The target is an (S)-ureidoglycine aminohydrolase cupin domain-containing protein from Actinomycetes.

Target sequence: MSDRLLSPDVLAHDLAPLTTLGDAEVGLWGMEPGVDHDTEADEVFVVLAGRGTVEFEDGEVVDLAPGVAVRLRAGERTTWTVTERLRKVYVAR

Starting nanobody, numbered sequentially along the chain: QVQLVESGGALVQPGGSLRLSCAASGFTSNRGLLRWYRQAPGKEREWVAGMIRSGDYTSYEDSVKGRFTISRDDARNTVYLQMNSLKPEDTAVYYCNVLGRGRYWGQGTQVTVSS

In silico complex, binder last:
């Protein structure tokens, strides 16, 4: 397989890492319907599939749907509420 | 601090089975993506299986589908890889990763499939 082609269909193996770019990891992540809490890394993600929300400590709530892009900063505490299995591509360090 | 300890690797004959374990500590989130990787001599580390900790969703590399099963025991904070119908090409050091970013690695456990 070509080094340029990371995946012919990222949703077929949607829990696999894709590559490293400098000190950042590019990969796929997901969450089943439910509620979870996390402390974030320095990250950008784009939602590929699914629905839900992420709420930040300051009370801001971001709706998640395919095409939504979000910037997460290291140390942020978040609450994720997923209503349809969420899949995202992330770049994180 | 995060700690990962893999165990269960052994020498087995082709067609045999093994169950690998990964004991994890220092995690407070159940959002983590659970992954198994392997690295054969002279090859790059490759992803084998993953699961979302909070549910039933799993994904596998094509060459192991139907033979390997990833699972977990949340009470023991442990991840498993059940490996059936083992083949010589499954020979590798197996590593677990519990944060989904490839940042935290255990020491690995050696699986050797040979007659």
């Amino acid at each position: 397989m070509s080094d340029r082609l990371l995946s012919p269909d990222v949703l077929a193996h949607d829990l696999a890492p894709l590559t490293t770019l400098g000190d950042a990891e590019v990969g796929l992540w997901g969450m089943e319907p439910g509620v979870d809490h996390d402390t974030e890394a320095d990250e950008v993600f784009v939602v590929l599939a699914g629905r839900g929300t992420v709420e930040f400590e300051d009370g801001e709530v971001v709706d998640l749907a395919p095409g939504v892009a979000v910037r997460l900063r290291a140390g942020e505490r978040t609450t994720w509420t997923v209503t349809e299995r969420l899949r995202k591509v992330y770049v994180a360090r | 601090q995060v700690q990962l300890v893999e165990s269960g690797g052994a020498l087995v004959q082709p067609g045999g089975s093994l169950r690998l374990s990964c004991a994890a500590s220092g995690f407070t989130s159940n959002r983590g993506l659970l992954r198994w990787y392997r690295q054969a001599p002279g090859k790059e580390r490759e992803w084998v299986a993953g699961m979302i900790r909070s549910g039933d969703y799993t994904s596998y590399e094509d060459s192991v589908k139907g033979r390997f099963t990833i699972s977990r025991d949340d009470a023991r904070n442990t991840v498993y890889l059940q490996m059936n119908s083992l083949k010589p090409e499954d020979t590798a050091v197996y590593y677990c990763n519990v944060l989904g970013r490839g940042r935290y690695w255990g020491q690995g456990t050696q699986v050797t499939v040979s007659s």

All structures and outcomes here are computed predictions, and none has been confirmed by experiment.

## Round 1: positions 35, 57 and 101

Editing the nanobody's arginine 35 to isoleucine, tyrosine 57 to arginine and arginine 101 to serine gives a variant that ranks worse than its parent, the starting design. No reliable pose emerges. In the parent, Arg35 in CDR1 forms a salt bridge with target Glu25 and hydrogen bonds to the target backbone, which isoleucine cannot supply. Tyr57 in CDR2 lies against target Asp14, Leu15, Glu32 and Arg85, while Arg101 makes little contact, so the first two edits are the likelier causes.

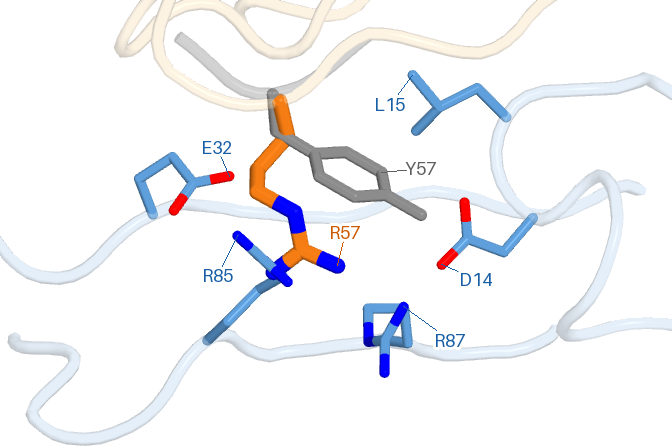
Tyrosine 57 (gray) to arginine (orange), overlaid on the parent's pose, with target Asp14, Leu15, Glu32, Arg85 and Arg87 in blue. In every panel, a dashed line is a polar contact in that particular model; a bond that most other predictions lack is treated as absent in the text.

## Round 2: positions 56, 57 and 100

Aspartate 56 to serine, tyrosine 57 to isoleucine and glycine 100 to histidine together rank far better, and this variant becomes the parent. Ile57 gives up tyrosine's hydrogen bond to target Asp14 and its contact with Arg85, but adds packing against Gly30 and Met31. The pose shifts: binder Leu33 reaches target Tyr90, Ile52 reaches target Trp29, and Ser59 bonds to the backbone of target Leu15, while Arg35 loses its hydrogen bonds to the target backbone. Ser56 and His100 only graze the target.

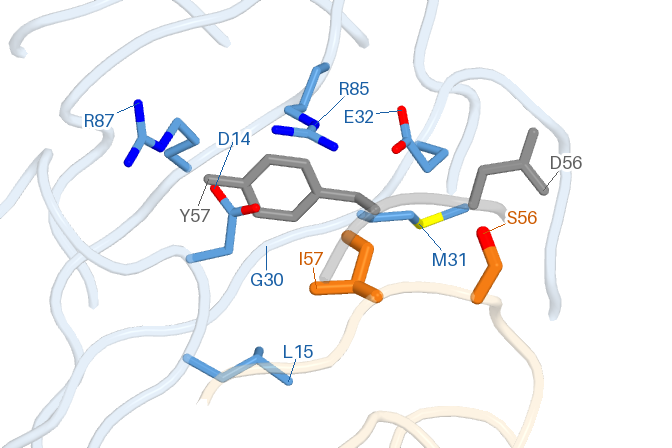
Tyrosine 57 to isoleucine and aspartate 56 to serine, near target Asp14, Leu15, Gly30, Met31 and Glu32.

## Round 3: position 57

Returning isoleucine 57 to tyrosine is predicted to impair binding greatly. The ring keeps isoleucine's partners and adds a hydrogen bond to target Arg85, but framework Trp47 loses contact with target Ala16. This reversal shows that Ile57 matters in its own right, perhaps because a compact side chain lets the surrounding surfaces settle together. It stays.

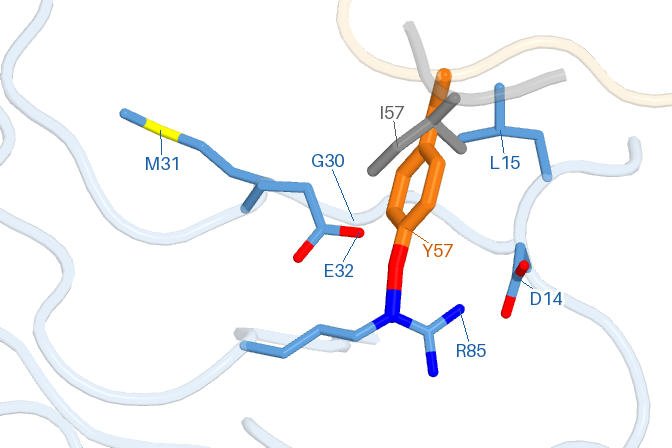
Isoleucine 57 to tyrosine, with target Leu15, Met31, Glu32 and Arg85.

## Round 4: positions 31, 54 and 99

With arginine 31 to glutamate, serine 54 to tyrosine and leucine 99 to proline, the design ranks far worse and has no dependable pose. The parent's Arg31 in CDR1 packs against target Trp29 and Trp80 and pairs with Asp38 and Glu40, acids that would be expected to repel glutamate. Proline may also distort CDR3 where Leu99 meets target Tyr90. Ser54 has little contact to lose.

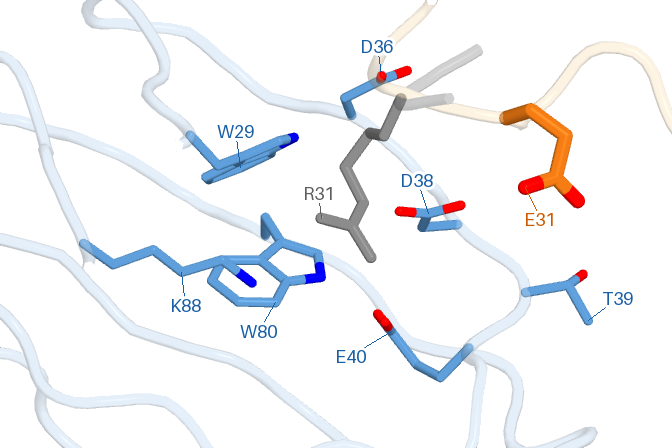
Arginine 31 to glutamate, among target Trp29, Asp36, Asp38, Glu40 and Trp80.

## Round 5: positions 58, 102 and 103

Threonine 58 to glutamine, glycine 102 to glutamine and arginine 103 to glutamate also rank far worse, leaving the pose uncertain. Of the original residues, only Arg103 in CDR3 has a substantial contact, a salt bridge with target Glu25. Reversing its charge plausibly turns attraction into repulsion, though the glutamines may contribute too.

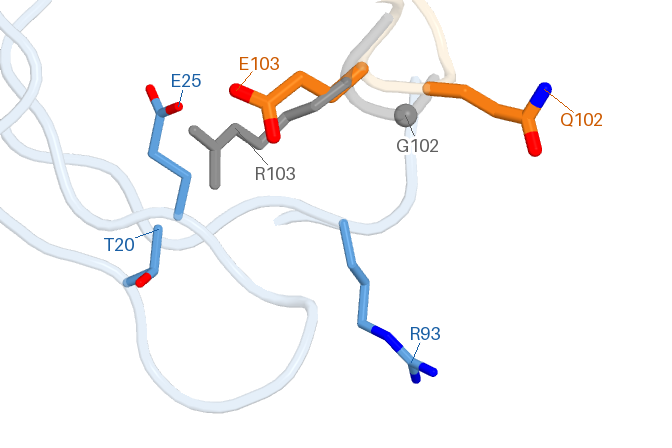
Arginine 103 to glutamate and glycine 102 to glutamine, overlaid on the parent's pose near target Glu25 and Arg93.

## Round 6: position 31

On its own, arginine 31 to phenylalanine is predicted to impair binding severely, and the complex cannot be modelled with confidence. A phenyl ring might seem suited to target Trp29 and Trp80, but Asp36, Asp38 and Glu40 line the same site. A bulky group with no hydrogen-bond donor probably leaves those acids unsatisfied.

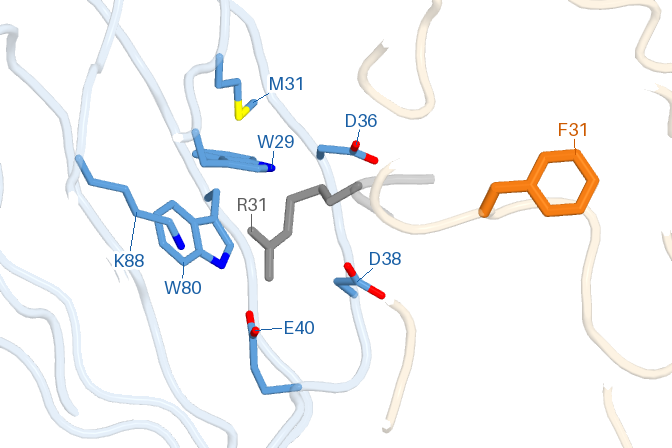
Arginine 31 to phenylalanine, overlaid on the parent's pose beside target Trp29, Asp38, Glu40 and Trp80.

## Round 7: position 31

Arginine 31 to histidine ranks better and is carried forward. The salt bridges disappear, but so does arginine's closeness to the like-charged target Lys88. His31 still packs against both tryptophans, hydrogen bonds to target Asp36, and now bonds through its backbone to Asp38 as well as Trp29. Binder Asn30 also gains bonds to target Asp36 and the His37 backbone. A small polar ring appears to serve both the aromatic and acidic parts of this site.

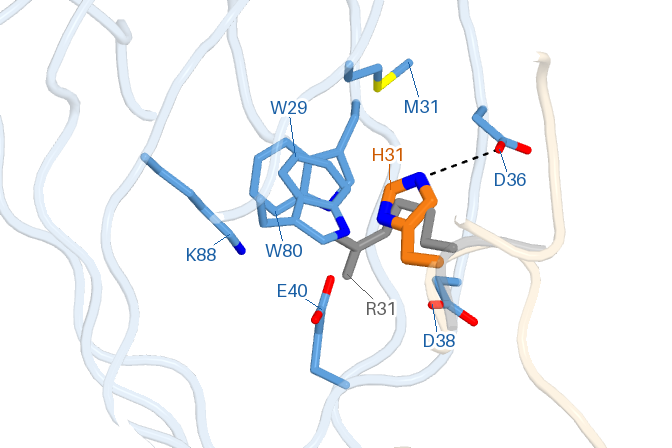
Arginine 31 to histidine, with target Trp29, Asp36, Asp38, Trp80 and Lys88.

## Round 8: position 99

Leucine 99 to phenylalanine is predicted to improve binding and joins the parent. Leucine packs only against target Tyr90, whereas the ring also reaches Glu25, Ala92 and Arg93. The broader, flatter side chain seems to cover strand surface that leucine leaves open.

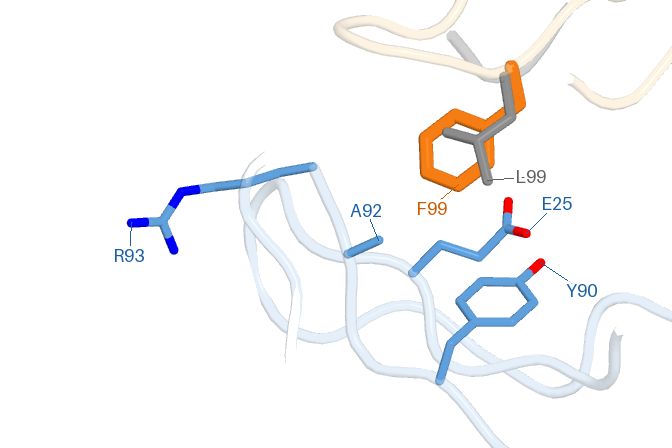
Leucine 99 to phenylalanine, against target Glu25, Tyr90, Ala92 and Arg93.

## Round 9: positions 30, 57 and 99

The combination of asparagine 30 to valine, isoleucine 57 to phenylalanine and phenylalanine 99 to leucine ranks far worse. Val30 loses asparagine's hydrogen bonds along target Asp36, His37 and Asp38, and Leu99 falls short of Ala92 and Arg93. Phe57 extends to target Arg85, as tyrosine does, while binder Ile52 and Ser54 lose contacts. Each edit could account for part of the decline.

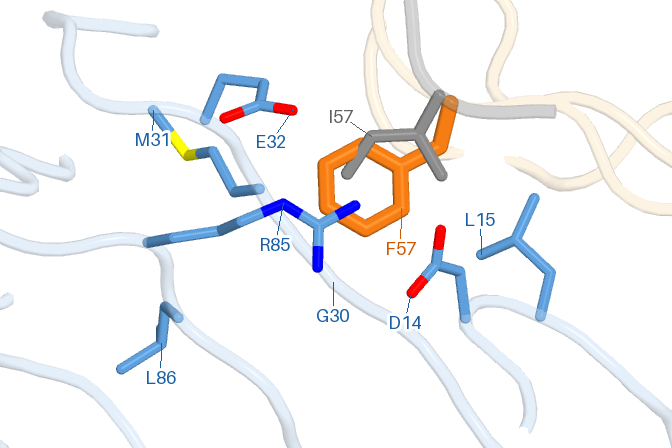
Isoleucine 57 to phenylalanine, near target Asp14, Leu15, Met31, Glu32 and Arg85.

## Round 10: positions 29, 57 and 99

Serine 29 to alanine, isoleucine 57 to glycine and phenylalanine 99 to isoleucine are predicted to impair binding sharply, and no convincing pose remains. Alanine lacks the hydroxyl that bonds to target Asp38, glycine has no side chain to lay against target Gly30 and Met31, and isoleucine lacks the ring's reach. All the CDRs are probably weakened at once.

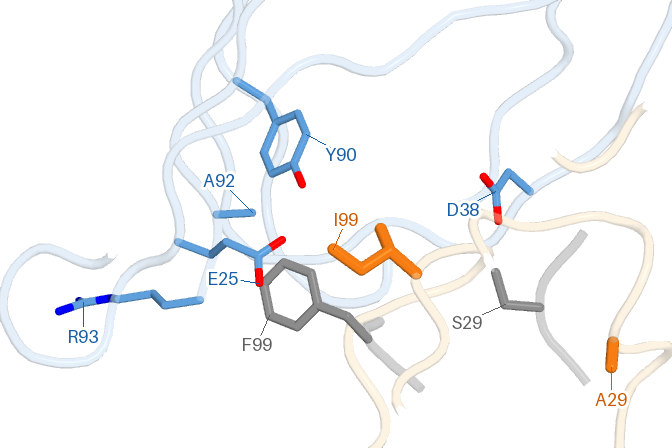
Phenylalanine 99 to isoleucine and serine 29 to alanine, with target Glu25, Asp38, Tyr90 and Ala92.

## Round 11: positions 33, 101 and 103

Leucine 33 to isoleucine, arginine 101 to glycine and arginine 103 to asparagine rank better, and all pass into the parent. Ile33 keeps leucine's partners, target Leu15, Trp29 and Tyr90, and binder Ile57 regains a contact with Leu15 lost in round 7. Gly101 gives up packing against target Glu40 and Ala41, and Asn103 gives up the Glu25 salt bridge. These contacts do not explain the gain, but the arginines are evidently dispensable here.

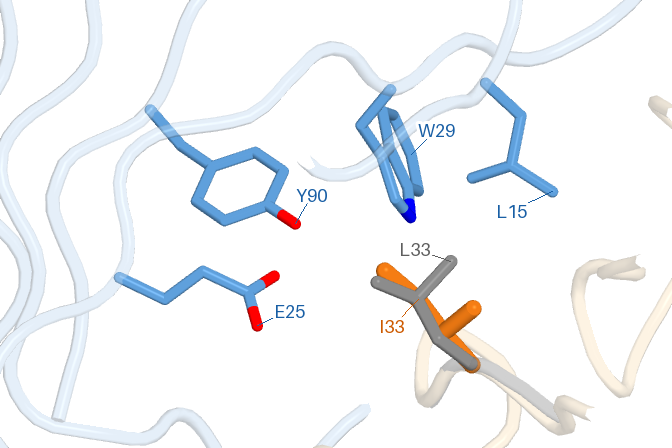
Leucine 33 to isoleucine, beside target Leu15, Trp29 and Tyr90.

## Round 12: positions 33, 57 and 59

Changing isoleucine 33 to tryptophan, isoleucine 57 to threonine and serine 59 to asparagine makes the design rank far worse. Trp33 hydrogen bonds to target Tyr90 but leaves Trp29 for Ala16 and Pro17, and binder Trp47 loses Ala16. Thr57 retains only target Leu15, while Asn59 reproduces serine's contacts. Excess bulk at 33 and reduced packing at 57 are both plausible causes.

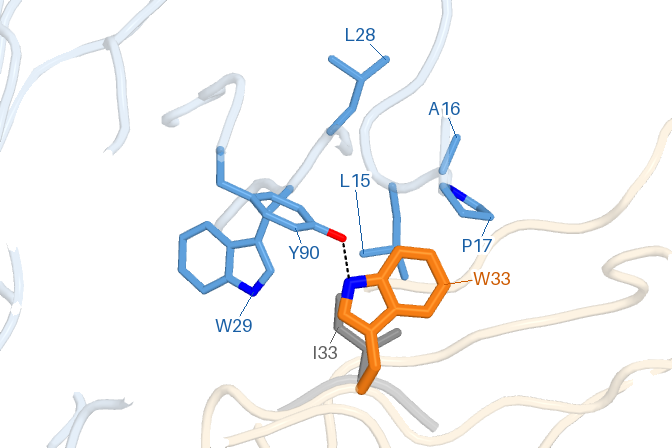
Isoleucine 33 to tryptophan, among target Leu15, Ala16, Pro17, Trp29 and Tyr90.

## Round 13: positions 31, 35 and 52

A large predicted impairment of binding follows histidine 31 to leucine, arginine 35 to valine and isoleucine 52 to tryptophan. The nanobody adopts a different pose, in which Leu31 has no stable partner and Val35 cannot replace the salt bridge to target Glu25. Trp52 reaches target Tyr90 and Asp38, which apparently does not compensate for the lost CDR1 anchors.

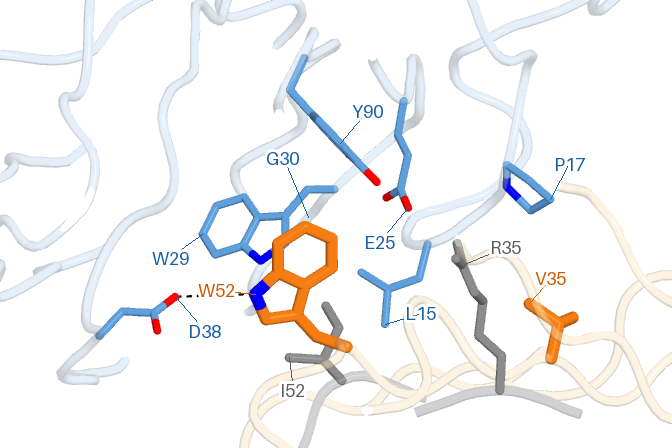
Isoleucine 52 to tryptophan and arginine 35 to valine, with target Leu15, Glu25, Trp29, Asp38 and Tyr90.

## Round 14: positions 31, 33 and 99

Histidine 31 to alanine, isoleucine 33 to leucine and phenylalanine 99 to leucine rank far worse. Ala31 touches only target Asp38, losing both the tryptophan packing and the backbone hydrogen bonds. Leu33 misses target Tyr90, and Leu99 keeps Tyr90 alone. New hydrogen bonds from binder Arg35 and His100 do not seem to offset the thinner packing.

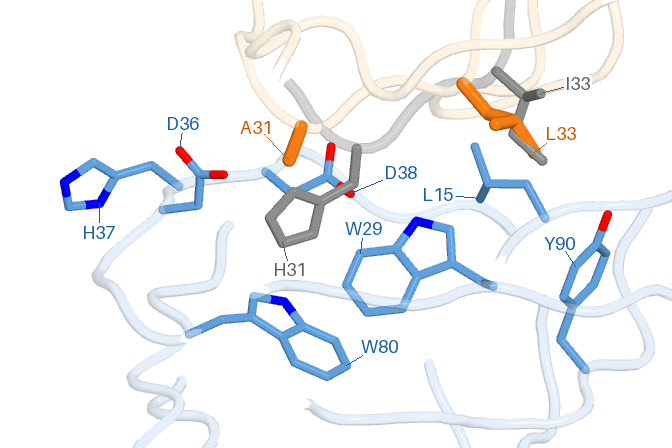
Histidine 31 to alanine and isoleucine 33 to leucine, near target Leu15, Trp29, Asp38, Trp80 and Tyr90.

## Round 15: position 102

Glycine 102 to proline leaves the ranking essentially unchanged, and the parent keeps glycine. Either residue only brushes the target near Arg93. Binder His100 gains a bond to target Asp38 while Phe99 loses target Ala92, suggesting that this edge of CDR3 absorbs the stiffer residue through small trade-offs.

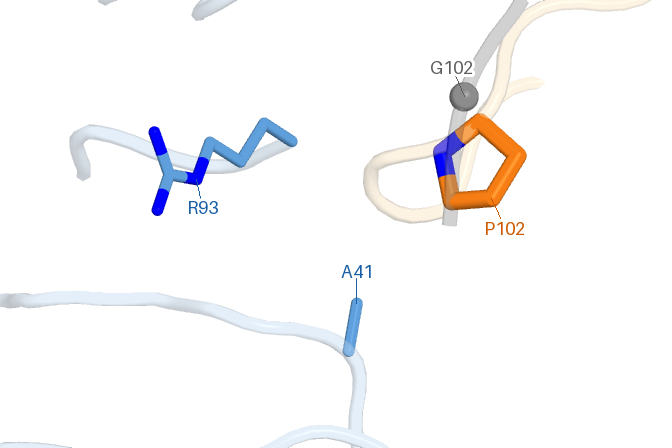
Glycine 102 to proline, near target Ala41 and Arg93.

## Round 16: positions 29, 33 and 103

Together, serine 29 to aspartate, isoleucine 33 to alanine and asparagine 103 to phenylalanine are predicted to impair binding heavily. Asp29 replaces a hydrogen bond to target Asp38 with a like charge, and Ala33 is too short to reach target Trp29 and Tyr90. Binder Asn30 and His31 both lose hydrogen bonds, suggesting that CDR1 loosens. Phe103 adds packing against target Glu25, Ala92 and Arg93 without rescuing the variant.

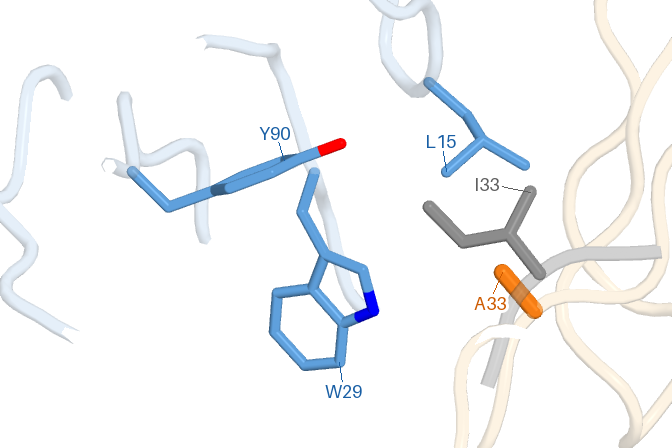
Isoleucine 33 to alanine, with target Leu15, Trp29 and Tyr90.

## Round 17: position 32

The single edit glycine 32 to glutamate ranks worse. Glycine hardly meets the target and the glutamate finds no lasting partner, so the effect looks indirect. Neighbouring His31 loses its backbone hydrogen bonds to target Trp29 and Asp38, despite gaining another bond to Asp38. Glycine may permit the loop shape those backbone bonds require.

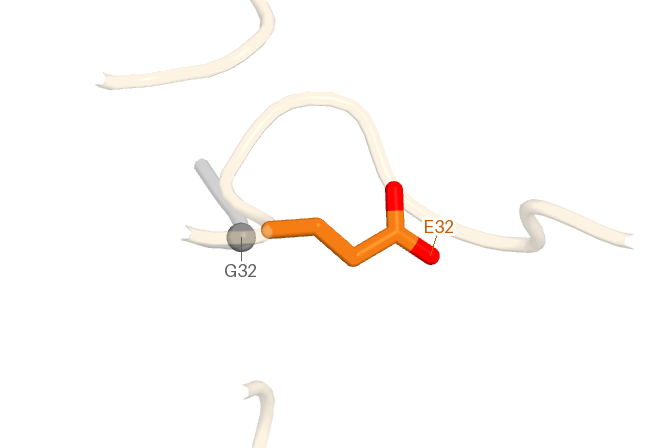
Glycine 32 to glutamate, with no target residue close enough to be shown.

## Round 18: position 33

With isoleucine 33 to lysine, the design ranks level with the parent, which is retained. Lysine packs against the same target Leu15, Trp29 and Tyr90, presumably using its hydrocarbon stem. Binder Ile52 loses target Gly30, and Phe99 trades target Tyr90 for Arg93. Reaching this patch without excess bulk seems to matter more than being wholly nonpolar.

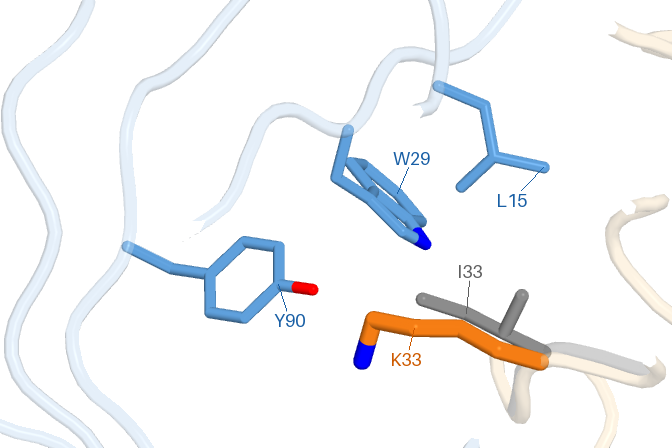
Isoleucine 33 to lysine, against target Leu15, Trp29 and Tyr90.

## What the target asks of a binder

The best design is the one from round 11. It ranks far better than the start, has a confidently predicted interface, and carries His31, Ile33, Ser56, Ile57, Phe99, His100, Gly101 and Asn103.

Final sequence: QVQLVESGGALVQPGGSLRLSCAASGFTSNHGILRWYRQAPGKEREWVAGMIRSGSITSYEDSVKGRFTISRDDARNTVYLQMNSLKPEDTAVYYCNVFHGGNYWGQGTQVTVSS

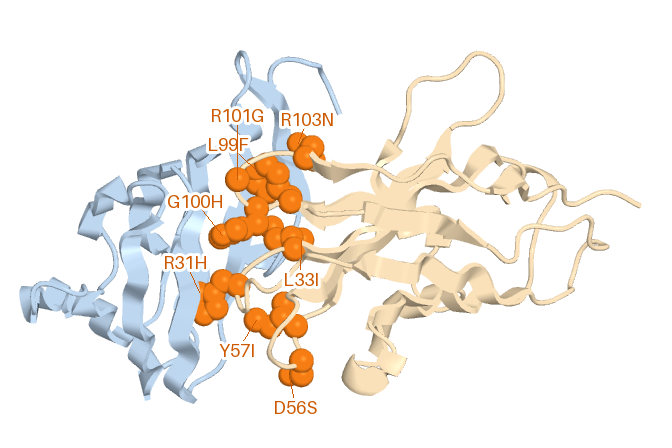
The final complex, with the target in pale blue, the nanobody in pale orange and side chains that differ from the start as orange spheres.

The predictions favor a CDR1 that hydrogen bonds along target Asp36 to Asp38: polar Ser29 and Asn30, a small polar ring at 31 that also packs against target Trp29 and Trp80, and glycine at 32. Arg35 pairs with target Glu25, though it is never tested alone.

Around target Leu15, Trp29 and Gly30, they favor medium-sized aliphatic side chains at binder positions 33, 52 and 57, with lysine tolerated at 33 and Trp47 and Ser59 in support. In CDR3, they favor phenylalanine at 99 over target Tyr90 and Ala92, followed by His100 beside target Thr39 and Glu40. Positions 101 and 103 need no positive charge.

The clearest things to avoid are phenylalanine at 31, tyrosine at 57 and glutamate at 32. Combined edits also argue, less directly, against new acids facing the target's acids and against shrinking the side chains at 31, 33, 57 and 99.